The starting design was a two-chain antibody Fv, modelled against a DUF5076 domain-containing protein from an unclassified Luteibacter. It sat across a surface of helices and loops.

Target sequence: MKQQPIPEAAIEDEQAVEMLRVWIAKRRLHASIKIGMYRENKTVSIDEERAWGIILADTARHVSVALRDGYGLDAQDCLVAIRESFLKELDAPTSKADGTFVKKH

Starting design: VH: QVQLVQSGAEVKKPGASVKVSCKASGFTDNIYPIHWVRQAPGQRLEWMGWIIPDSGKTIYDAKFQGRVTITRDTSASTAYMELSSLRSEDTAVYYCARRGDDKPGISVWGQGTLVTVSS VL: DIVMTQSPDSLAVSLGERATINCKSSQSLQGDYLKFNYLAWYQQKPGQPPKLLIYWAADRFSGVPDRFSGSGSGTDFTLTISSLQAEDVAVYYCKQSMKGYTFGGGTKVEIK

Computed backbone of the complex, before any changes:
């Protein structure tokens, strides 16, 4: 079983950190999550939860671009659909989230 | 135990070249850059460039572009830094360094190689 | 190019007292996206390679004693040794990693 490749930028940047690893396994989503990156660093003014909001939103944008580049879909239409599905799932979840976390240290 | 072990001290004349080796051991893999940093006597540390051992990709600081060549031998887990057209100002301790497997930051350093350029 | 300026050049501090080292950058080291400051602190003793103390301005590297702390943001950064120990006699360097890599000029810390 192969993991997704580490992005070149993450290889090159000695300060890079893996924030999230996601698998579809046993019919559910499973995630390993690194927390504390923002909460434990006093020089960073953004809250952990807000930082995670930005990370997830940018991931959605990456998916939209990938759908455009791989399948010729309209990236903005994809992003709108992703946003709608995301908000709907948050308000009325159809599945249980399972996972683990690793603290920054 | 992760470590970087460098070749021994060198004495060179102006105009010559020097090639310093850096052998890596104990790391999980070789995907992360090996950096080269030098320090002239009583001076600050000075970044020269890096190489990604797996791909051979290099980046050099503009100050050293054209005089430095960083290479590797993947079978020997060894990186090399070659500095050409040596001058007395190149007298320094040369370090290789990289990040650890699991944590950010350039935390694993070689012992240093003294290169003396004397006229 | 980002210029890194440290002050003071040297510092003499009594055992158990606080040592404060400053570092200024010519450009902001705070990332726009992640808001982290790309500033690290290193300790170097004579005849030894540098040792990483602090990354991202304030995060202690594994095994670094709690008496070492980093603070600051943007262009102004501080390394504090809250209670100086004999083994803390060294030269301390800041390093930026926002654009390439640039070390500060160093601050020599001695026992008074």
């Amino acid at each position: 079983m192969k993991q997704q490749p580490i992005p070149e930028a993450a290889i090159e940047d000695e300060q890079a950190v893996e924030m999230l690893r996601v698998w579809i396994a046993k019919r559910r989503l499973h995630a390993s999550i690194k927390i504390g990156m923002y909460r434990e660093n006093k020089t960073v003014s953004i809250d952990e939860e807000r930082a995670w909001g930005i990370i997830l939103a940018d991931t959605a944008r990456h998916v939209s671009v990938a759908l455009r580049d791989g399948y010729g879909l309209d990236a903005q239409d994809c992003l709108v659909a992703i946003r709608e599905s995301f908000l709907k799932e948050l308000d009325a979840p159809t599945s249980k989230a399972d996972g683990t976390f690793v603290k920054k240290h | 135990q992760v470590q970087l072990v460098q070749s021994g001290a060198e004495v060179k004349k102006p105009g010559a070249s020097v090639k310093v080796s850096c052998k890596a051991s104990g790391f999980t893999d070789n995907i992360y850059p090996i950096h080269w940093v030098r320090q002239a006597p009583g001076q600050r540390l000075e970044w020269m460039g890096w190489i990604i051992p797996d791909s051979g990709k290099t980046i050099y600081d503009a100050k050293f572009q054209g005089r430095v060549t960083i290479t590797r031998d993947t079978s020997a887990s060894t990186a090399y830094m070659e500095l050409s057209s040596l001058r007395s100002e190149d007298t320094a301790v040369y370090y290789c360094a990289r990040r650890g497997d699991d944590k950010p930051g350039i935390s694993v350093w070689g012992q240093g190689t003294l290169v003396t350029v004397s006229s | 190019d980002i210029v890194m300026t440290q002050s003071p050049d040297s510092l003499a501090v009594s055992l158990g007292e606080r040592a404060t080292i400053n570092c200024k950058s010519s450009q902001s080291l705070q990332g726009d996206y992640l808001k982290f400051n790309y500033l690290a602190w290193y300790q170097q003793k004579p005849g030894q390679p540098p040792k990483l103390l602090i990354y991202w301005a304030a995060d202690r590297f594994s095994g670094v004693p709690d008496r070492f702390s980093g603070s600051g943001s943007g262009t102004d950064f501080t390394l504090t040794i809250s209670s100086l120990q004999a083994e803390d006699v060294a030269v301390y360097y800041c390093k930026q990693s926002m654009k390439g890599y640039t070390f500060g000029g160093g601050t020599k810390v001695e026992i008074k």

All structures and outcomes here were computed, so read every change in binding as a prediction rather than a measurement. Binder residues carry H: (heavy) or L: (light), target residues have no prefix, and numbering runs sequentially along each chain.

The heavy chain covered Ile11 and Glu12, with H:Lys57 forming salt bridges to Glu8 and Glu12. The binding loops CDR-H3 and CDR-L3 converged on Glu14 and Gln15. CDR-L1 and CDR-L2 lay against the loop around Met37 and Asn41, and CDR-L1 also reached the helix carrying Asp58.

Under H:Ile52→Trp, H:Pro104→His, L:Tyr33→Thr and L:Tyr101→Asn, predicted affinity fell sharply. The original residues had rested against Ile11, Gln15, Ile54 and Glu14, respectively, and the tyrosines had hydrogen-bonded to Asp58 and Glu14. This variant could not be placed reliably on the target, so its contacts are unknown and no single mutation can take the blame.

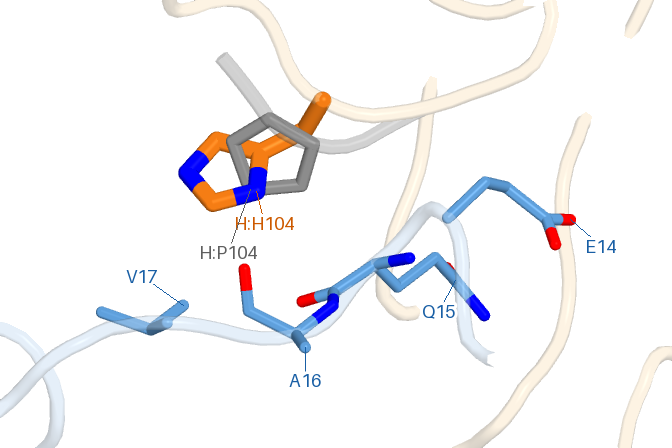
H:Pro104→His near target Glu14 through Val17, with the old side chain in gray, the new one in orange and target residues in blue. These views use one predicted model apiece and draw its polar contacts as dashes; the description keeps to bonds found in a majority of the models.

With L:Leu34→Trp, L:Phe36→Asn, L:Tyr38→Phe and L:Tyr101→Ile on the binder, predicted binding was down against the parent sequence, meaning the best design so far. The tryptophan packed against target Tyr38 and Ile55, but L:Asn36 only grazed Val44, where phenylalanine had also covered Met37, Tyr38 and Asn41. L:Phe38 loosened on Gln15, and L:Ile101 lost hold of Glu14. Those losses plausibly outweighed the added packing.

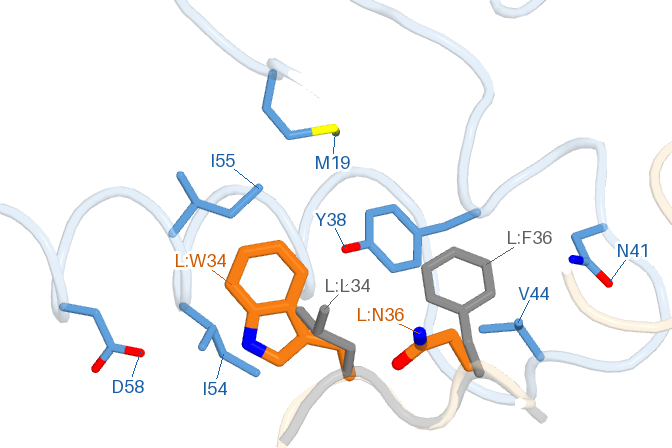
L:Leu34→Trp and L:Phe36→Asn among target residues including Tyr38, Asn41, Val44 and Ile55.

Relative to the parent sequence, H:Gly105→Thr in CDR-H3 did not appreciably alter the modelled association. This position hydrogen-bonded to Glu14 backbone to backbone, which needs no particular side chain, and threonine kept the bond. Elsewhere, L:Trp56 lost its packing on Gln15 and L:Tyr101 its bond to Glu14, at no evident cost.

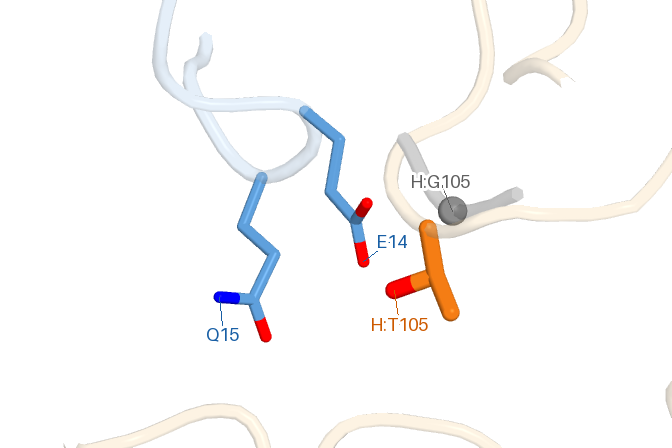
H:Gly105→Thr beside target Glu14 and Gln15.

A combination spanning both chains, H:Ile52→Glu, L:Leu34→Ile, L:Ala58→Lys and L:Ser97→Thr, weakened predicted binding. The light-chain replacements all added packing, with L:Ile34 reaching target Tyr38, Ala51 and Ile55. H:Glu52 still touched Ile11 but brought a negative charge close to Glu8 and Glu12, and the salt bridge from H:Lys57 to Glu8 disappeared. Repulsion is a reasonable explanation, although the glutamate was never tested alone.

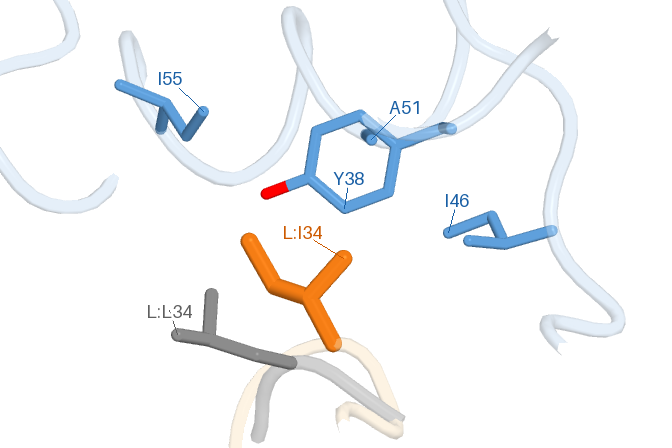
L:Leu34→Ile with target Tyr38, Ile46, Ala51 and Ile55.

The H:Trp50→Lys variant was expected to bind about as well as the parent sequence. In CDR-H2, a ring lying against Glu12 gave way to a hydrogen bond with that residue's backbone. H:Lys57 lost its bridge to Glu8 and H:Arg99 its bond to Glu14, so gains and losses may have cancelled.

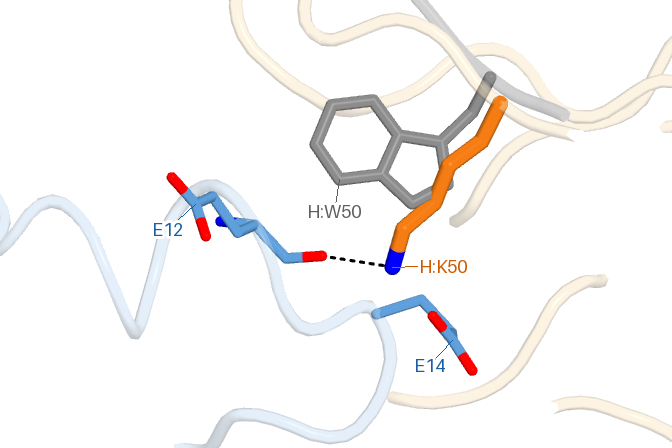
H:Trp50→Lys near target Glu12 and Glu14.

Under H:Ile52→Leu, also in CDR-H2, computed affinity held steady. The side chain's contact shifted from Ile11 to Glu12, while H:Ile31 picked up Ile11. A similarly sized hydrophobic residue apparently just redistributed the packing.

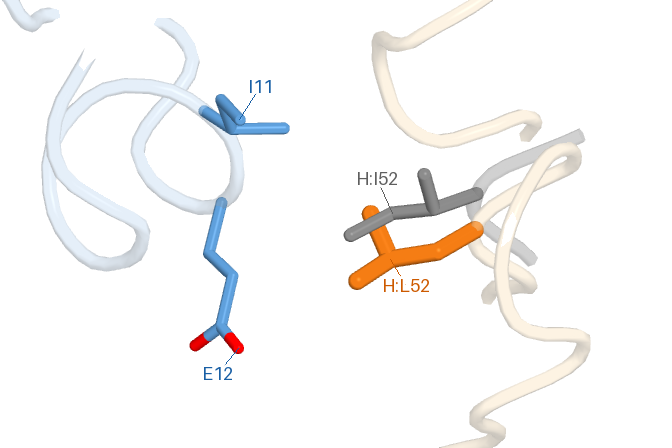
H:Ile52→Leu beside target Ile11 and Glu12.

With L:Tyr33→Arg in CDR-L1, predicted binding was up on the parent sequence, which was still the starting design. Tyrosine had lain against Ile54 and Asp58 and hydrogen-bonded to the aspartate. Arginine formed a salt bridge with Asp58 instead. Pairing opposite charges seems to have been worth more than the ring's packing, even with the target's positive Arg61 nearby. This variant became the parent sequence.

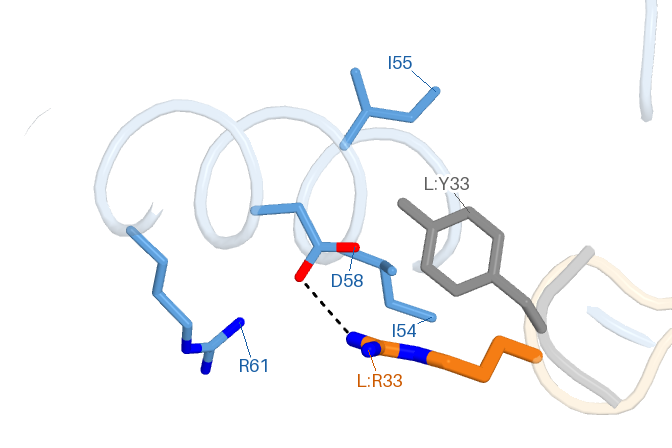
L:Tyr33→Arg with target Ile54, Ile55, Asp58 and Arg61.

Relative to that new parent, L:Lys35→Arg left the modelled association essentially unchanged. Both side chains are long and positive, and both leaned on Ile46 from CDR-L1, so the swap offered little new chemistry.

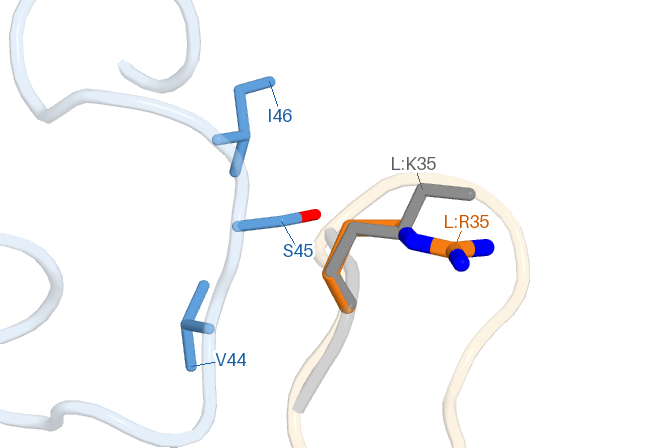
L:Lys35→Arg alongside target Val44, Ser45 and Ile46.

A set spread over CDR-H1, CDR-L1 and CDR-L2, H:Asp29→Gly, L:Tyr38→Asn, L:Ala58→Ser and L:Phe61→His, left predicted binding about where it was. L:Asn38 and L:Ser58 turned glancing contacts into hydrogen bonds with Gln15 and Asn41, respectively. The other positions had no lasting contact before or after. New hydrogen bonds often replace bonds to water, which may explain the lack of gain.

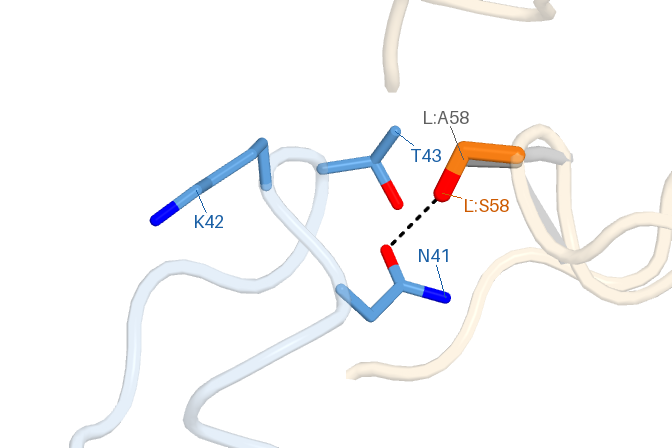
L:Ala58→Ser near target Asn41, Lys42 and Thr43.

The L:Asp59→Phe variant was predicted to bind about as tightly as the parent sequence. This CDR-L2 aspartate had hydrogen-bonded to Asn41 and formed a salt bridge with Lys104. Phenylalanine gave up both and spread against Met37, Glu40, Asn41, Lys104 and His105, apparently an even trade of polar bonds for packing.

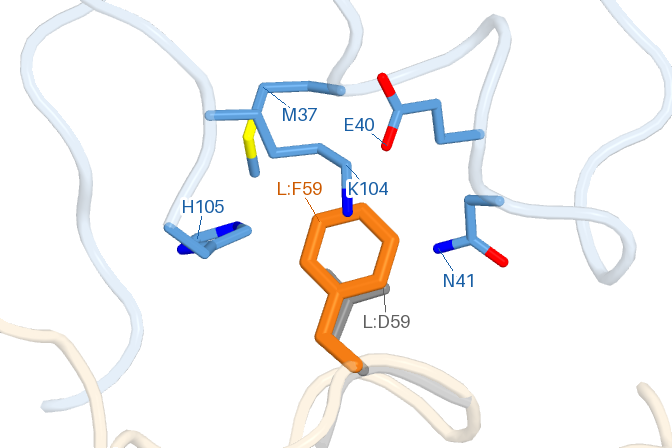
L:Asp59→Phe with target Met37, Glu40, Asn41, Lys104 and His105.

Under L:Trp56→Val in CDR-L2, modelled affinity stayed level. The smaller residue no longer reached Val17 or Met37, but it kept the packing on Gln15 and the backbone bond to Asn41, and its backbone now bonded to Gln15 too. H:Arg99 and L:Ser97 lost hydrogen bonds. The contacts do not clearly explain why these losses cost so little.

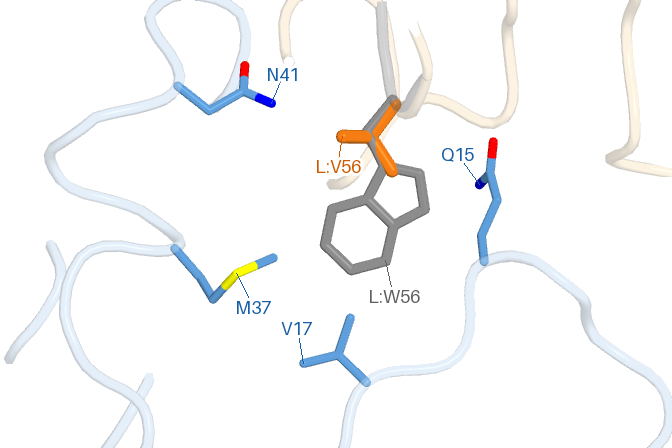
L:Trp56→Val among target Gln15, Val17, Met37 and Asn41.

With L:Ala40→Leu at the end of CDR-L1, predicted binding rose above the parent's. Alanine had made no consistent contact, whereas the longer leucine reached Glu14 and Gln15. Hydrogen bonds also appeared from the H:Ile106 backbone to Glu14 and from L:Trp56 to the Gln15 backbone, although some contacts lapsed, including L:Tyr101's bond to Glu14. Leucine probably filled spare room beside this target loop. It joined L:Arg33 in the parent sequence.

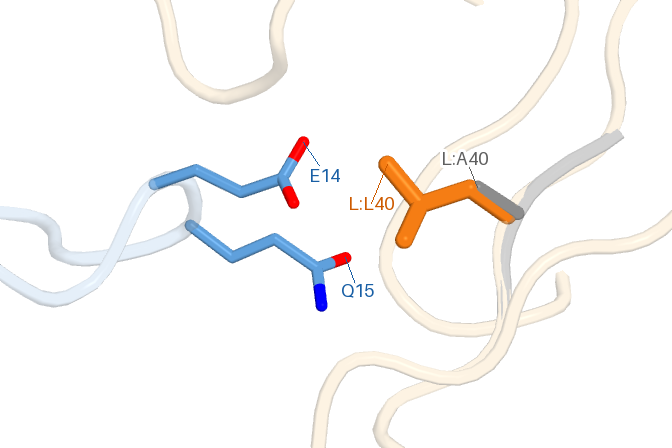
L:Ala40→Leu beside target Glu14 and Gln15.

Relative to this updated parent, L:Asp59→Phe again made no real difference to the computed association. The ring settled against Met37, Glu40 and Asn41 at the expense of the bonds to Asn41 and Lys104. L:Asn37 and L:Ser73 gained hydrogen bonds to the Thr43 backbone, but the exchange still appeared balanced.

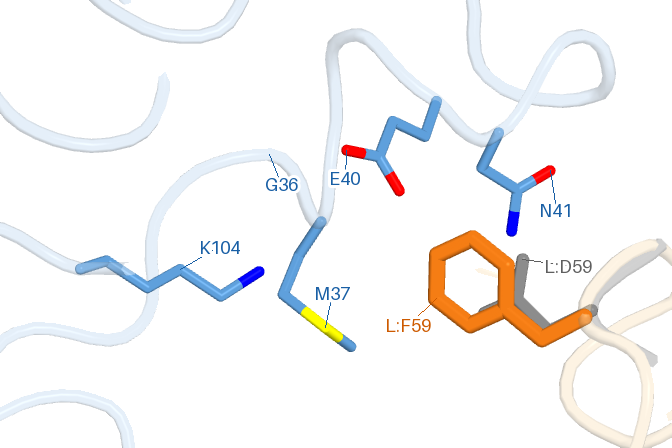
L:Asp59→Phe with target Gly36, Met37, Glu40, Asn41 and Lys104.

An aromatic swap in CDR-H2, H:Trp50→Phe, left predicted binding as it was. Either ring rested on Glu12, suggesting that tryptophan's extra bulk was dispensable.

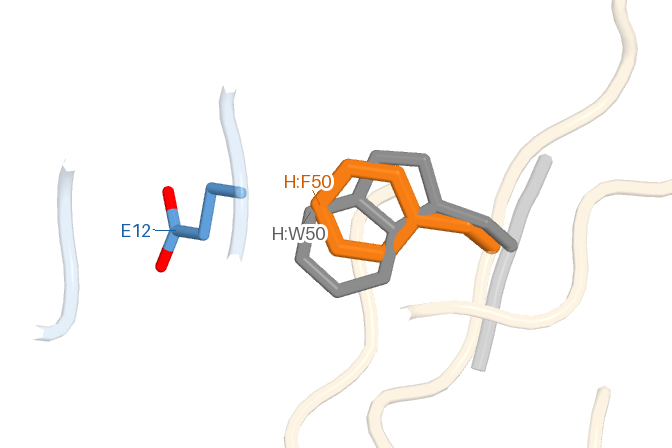
H:Trp50→Phe next to target Glu12.

The L:Tyr101→Phe variant was expected to match the parent sequence in binding. By now this CDR-L3 tyrosine only brushed Glu12 and Glu14, so removing its hydroxyl presumably sacrificed little. Phenylalanine packed against Glu14, as did L:Ser97, without a clear benefit.

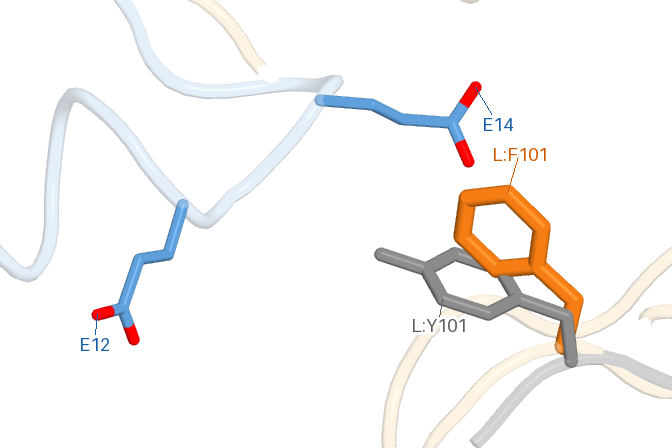
L:Tyr101→Phe near target Glu12 and Glu14.

Under H:Trp50→Phe, L:Lys35→Arg, L:Phe36→Leu and L:Asp59→Phe together, predicted affinity went up, and all four mutations were kept. H:Phe50 and L:Arg35 preserved the contacts with Glu12 and Ile46. L:Leu36 held on to target Tyr38 but released Met37, Asn41 and Val44, while L:Phe59 traded its predecessor's polar bonds for packing on Met37, Glu40, Asn41 and His105. New hydrogen bonds linked the L:Leu34 backbone to target Tyr38, L:Asn37 to the Thr43 backbone, and the framework residue L:Tyr42 to Glu14.

Three of these mutations had been neutral individually, but L:Phe36→Leu was never tried alone, so the credit belongs to the combination. One possibility is that shrinking L:Phe36 let the new L:Phe59 ring fit better around Met37 and Asn41.

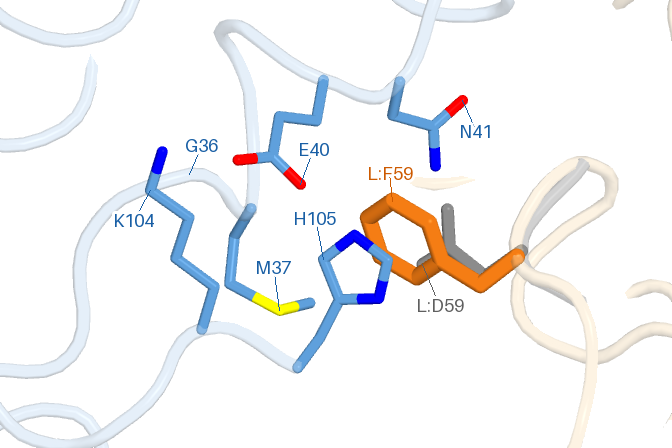
L:Asp59→Phe among target Gly36, Met37, Glu40, Asn41, Lys104 and His105.

That variant was the best overall, and was predicted to bind far better than the starting design. It carried H:Trp50→Phe, L:Tyr33→Arg, L:Lys35→Arg, L:Phe36→Leu, L:Ala40→Leu and L:Asp59→Phe.

Final design: VH: QVQLVQSGAEVKKPGASVKVSCKASGFTDNIYPIHWVRQAPGQRLEWMGFIIPDSGKTIYDAKFQGRVTITRDTSASTAYMELSSLRSEDTAVYYCARRGDDKPGISVWGQGTLVTVSS VL: DIVMTQSPDSLAVSLGERATINCKSSQSLQGDRLRLNYLLWYQQKPGQPPKLLIYWAAFRFSGVPDRFSGSGSGTDFTLTISSLQAEDVAVYYCKQSMKGYTFGGGTKVEIK

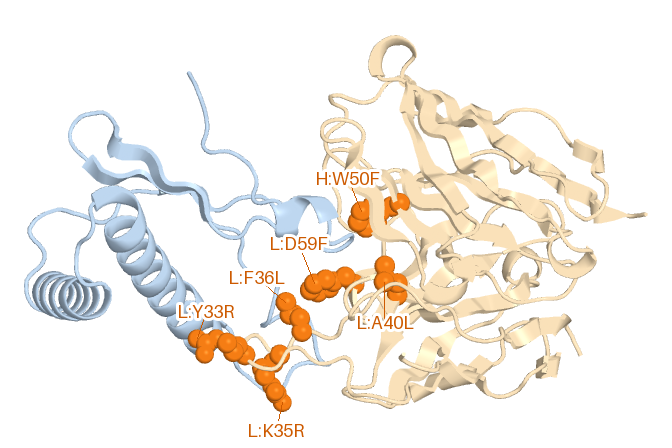
The whole final complex, with the target in pale blue, the binder in pale orange and side chains that differ from the start as orange spheres.

For this target, the predictions favored a close fit around Glu14 and Gln15. That meant the reach of a leucine at L:40, alongside a salt bridge from L:Lys95 and hydrogen bonds from L:Tyr42, L:Ser97 and the CDR-H3 backbone. They also favored positive charge facing the acidic helix residues: arginine at L:33 improved on tyrosine opposite Asp58, and H:Lys57 paired with Glu8 and Glu12 in both the starting and final designs. Along the loop from Met37 to Asn41, the preferred design used hydrophobic side chains, with leucine at L:36 and phenylalanine at L:59 introduced as part of a set.

Other positions were more forgiving: H:50 accepted phenylalanine or lysine, H:52 leucine, H:105 threonine, L:56 valine and L:101 phenylalanine. The warnings are less certain because they came from combined mutations, but the predictions argued against an acid at H:52 beside Glu8 and Glu12, a small polar residue at L:36, and loss of the aromatic ring at L:101.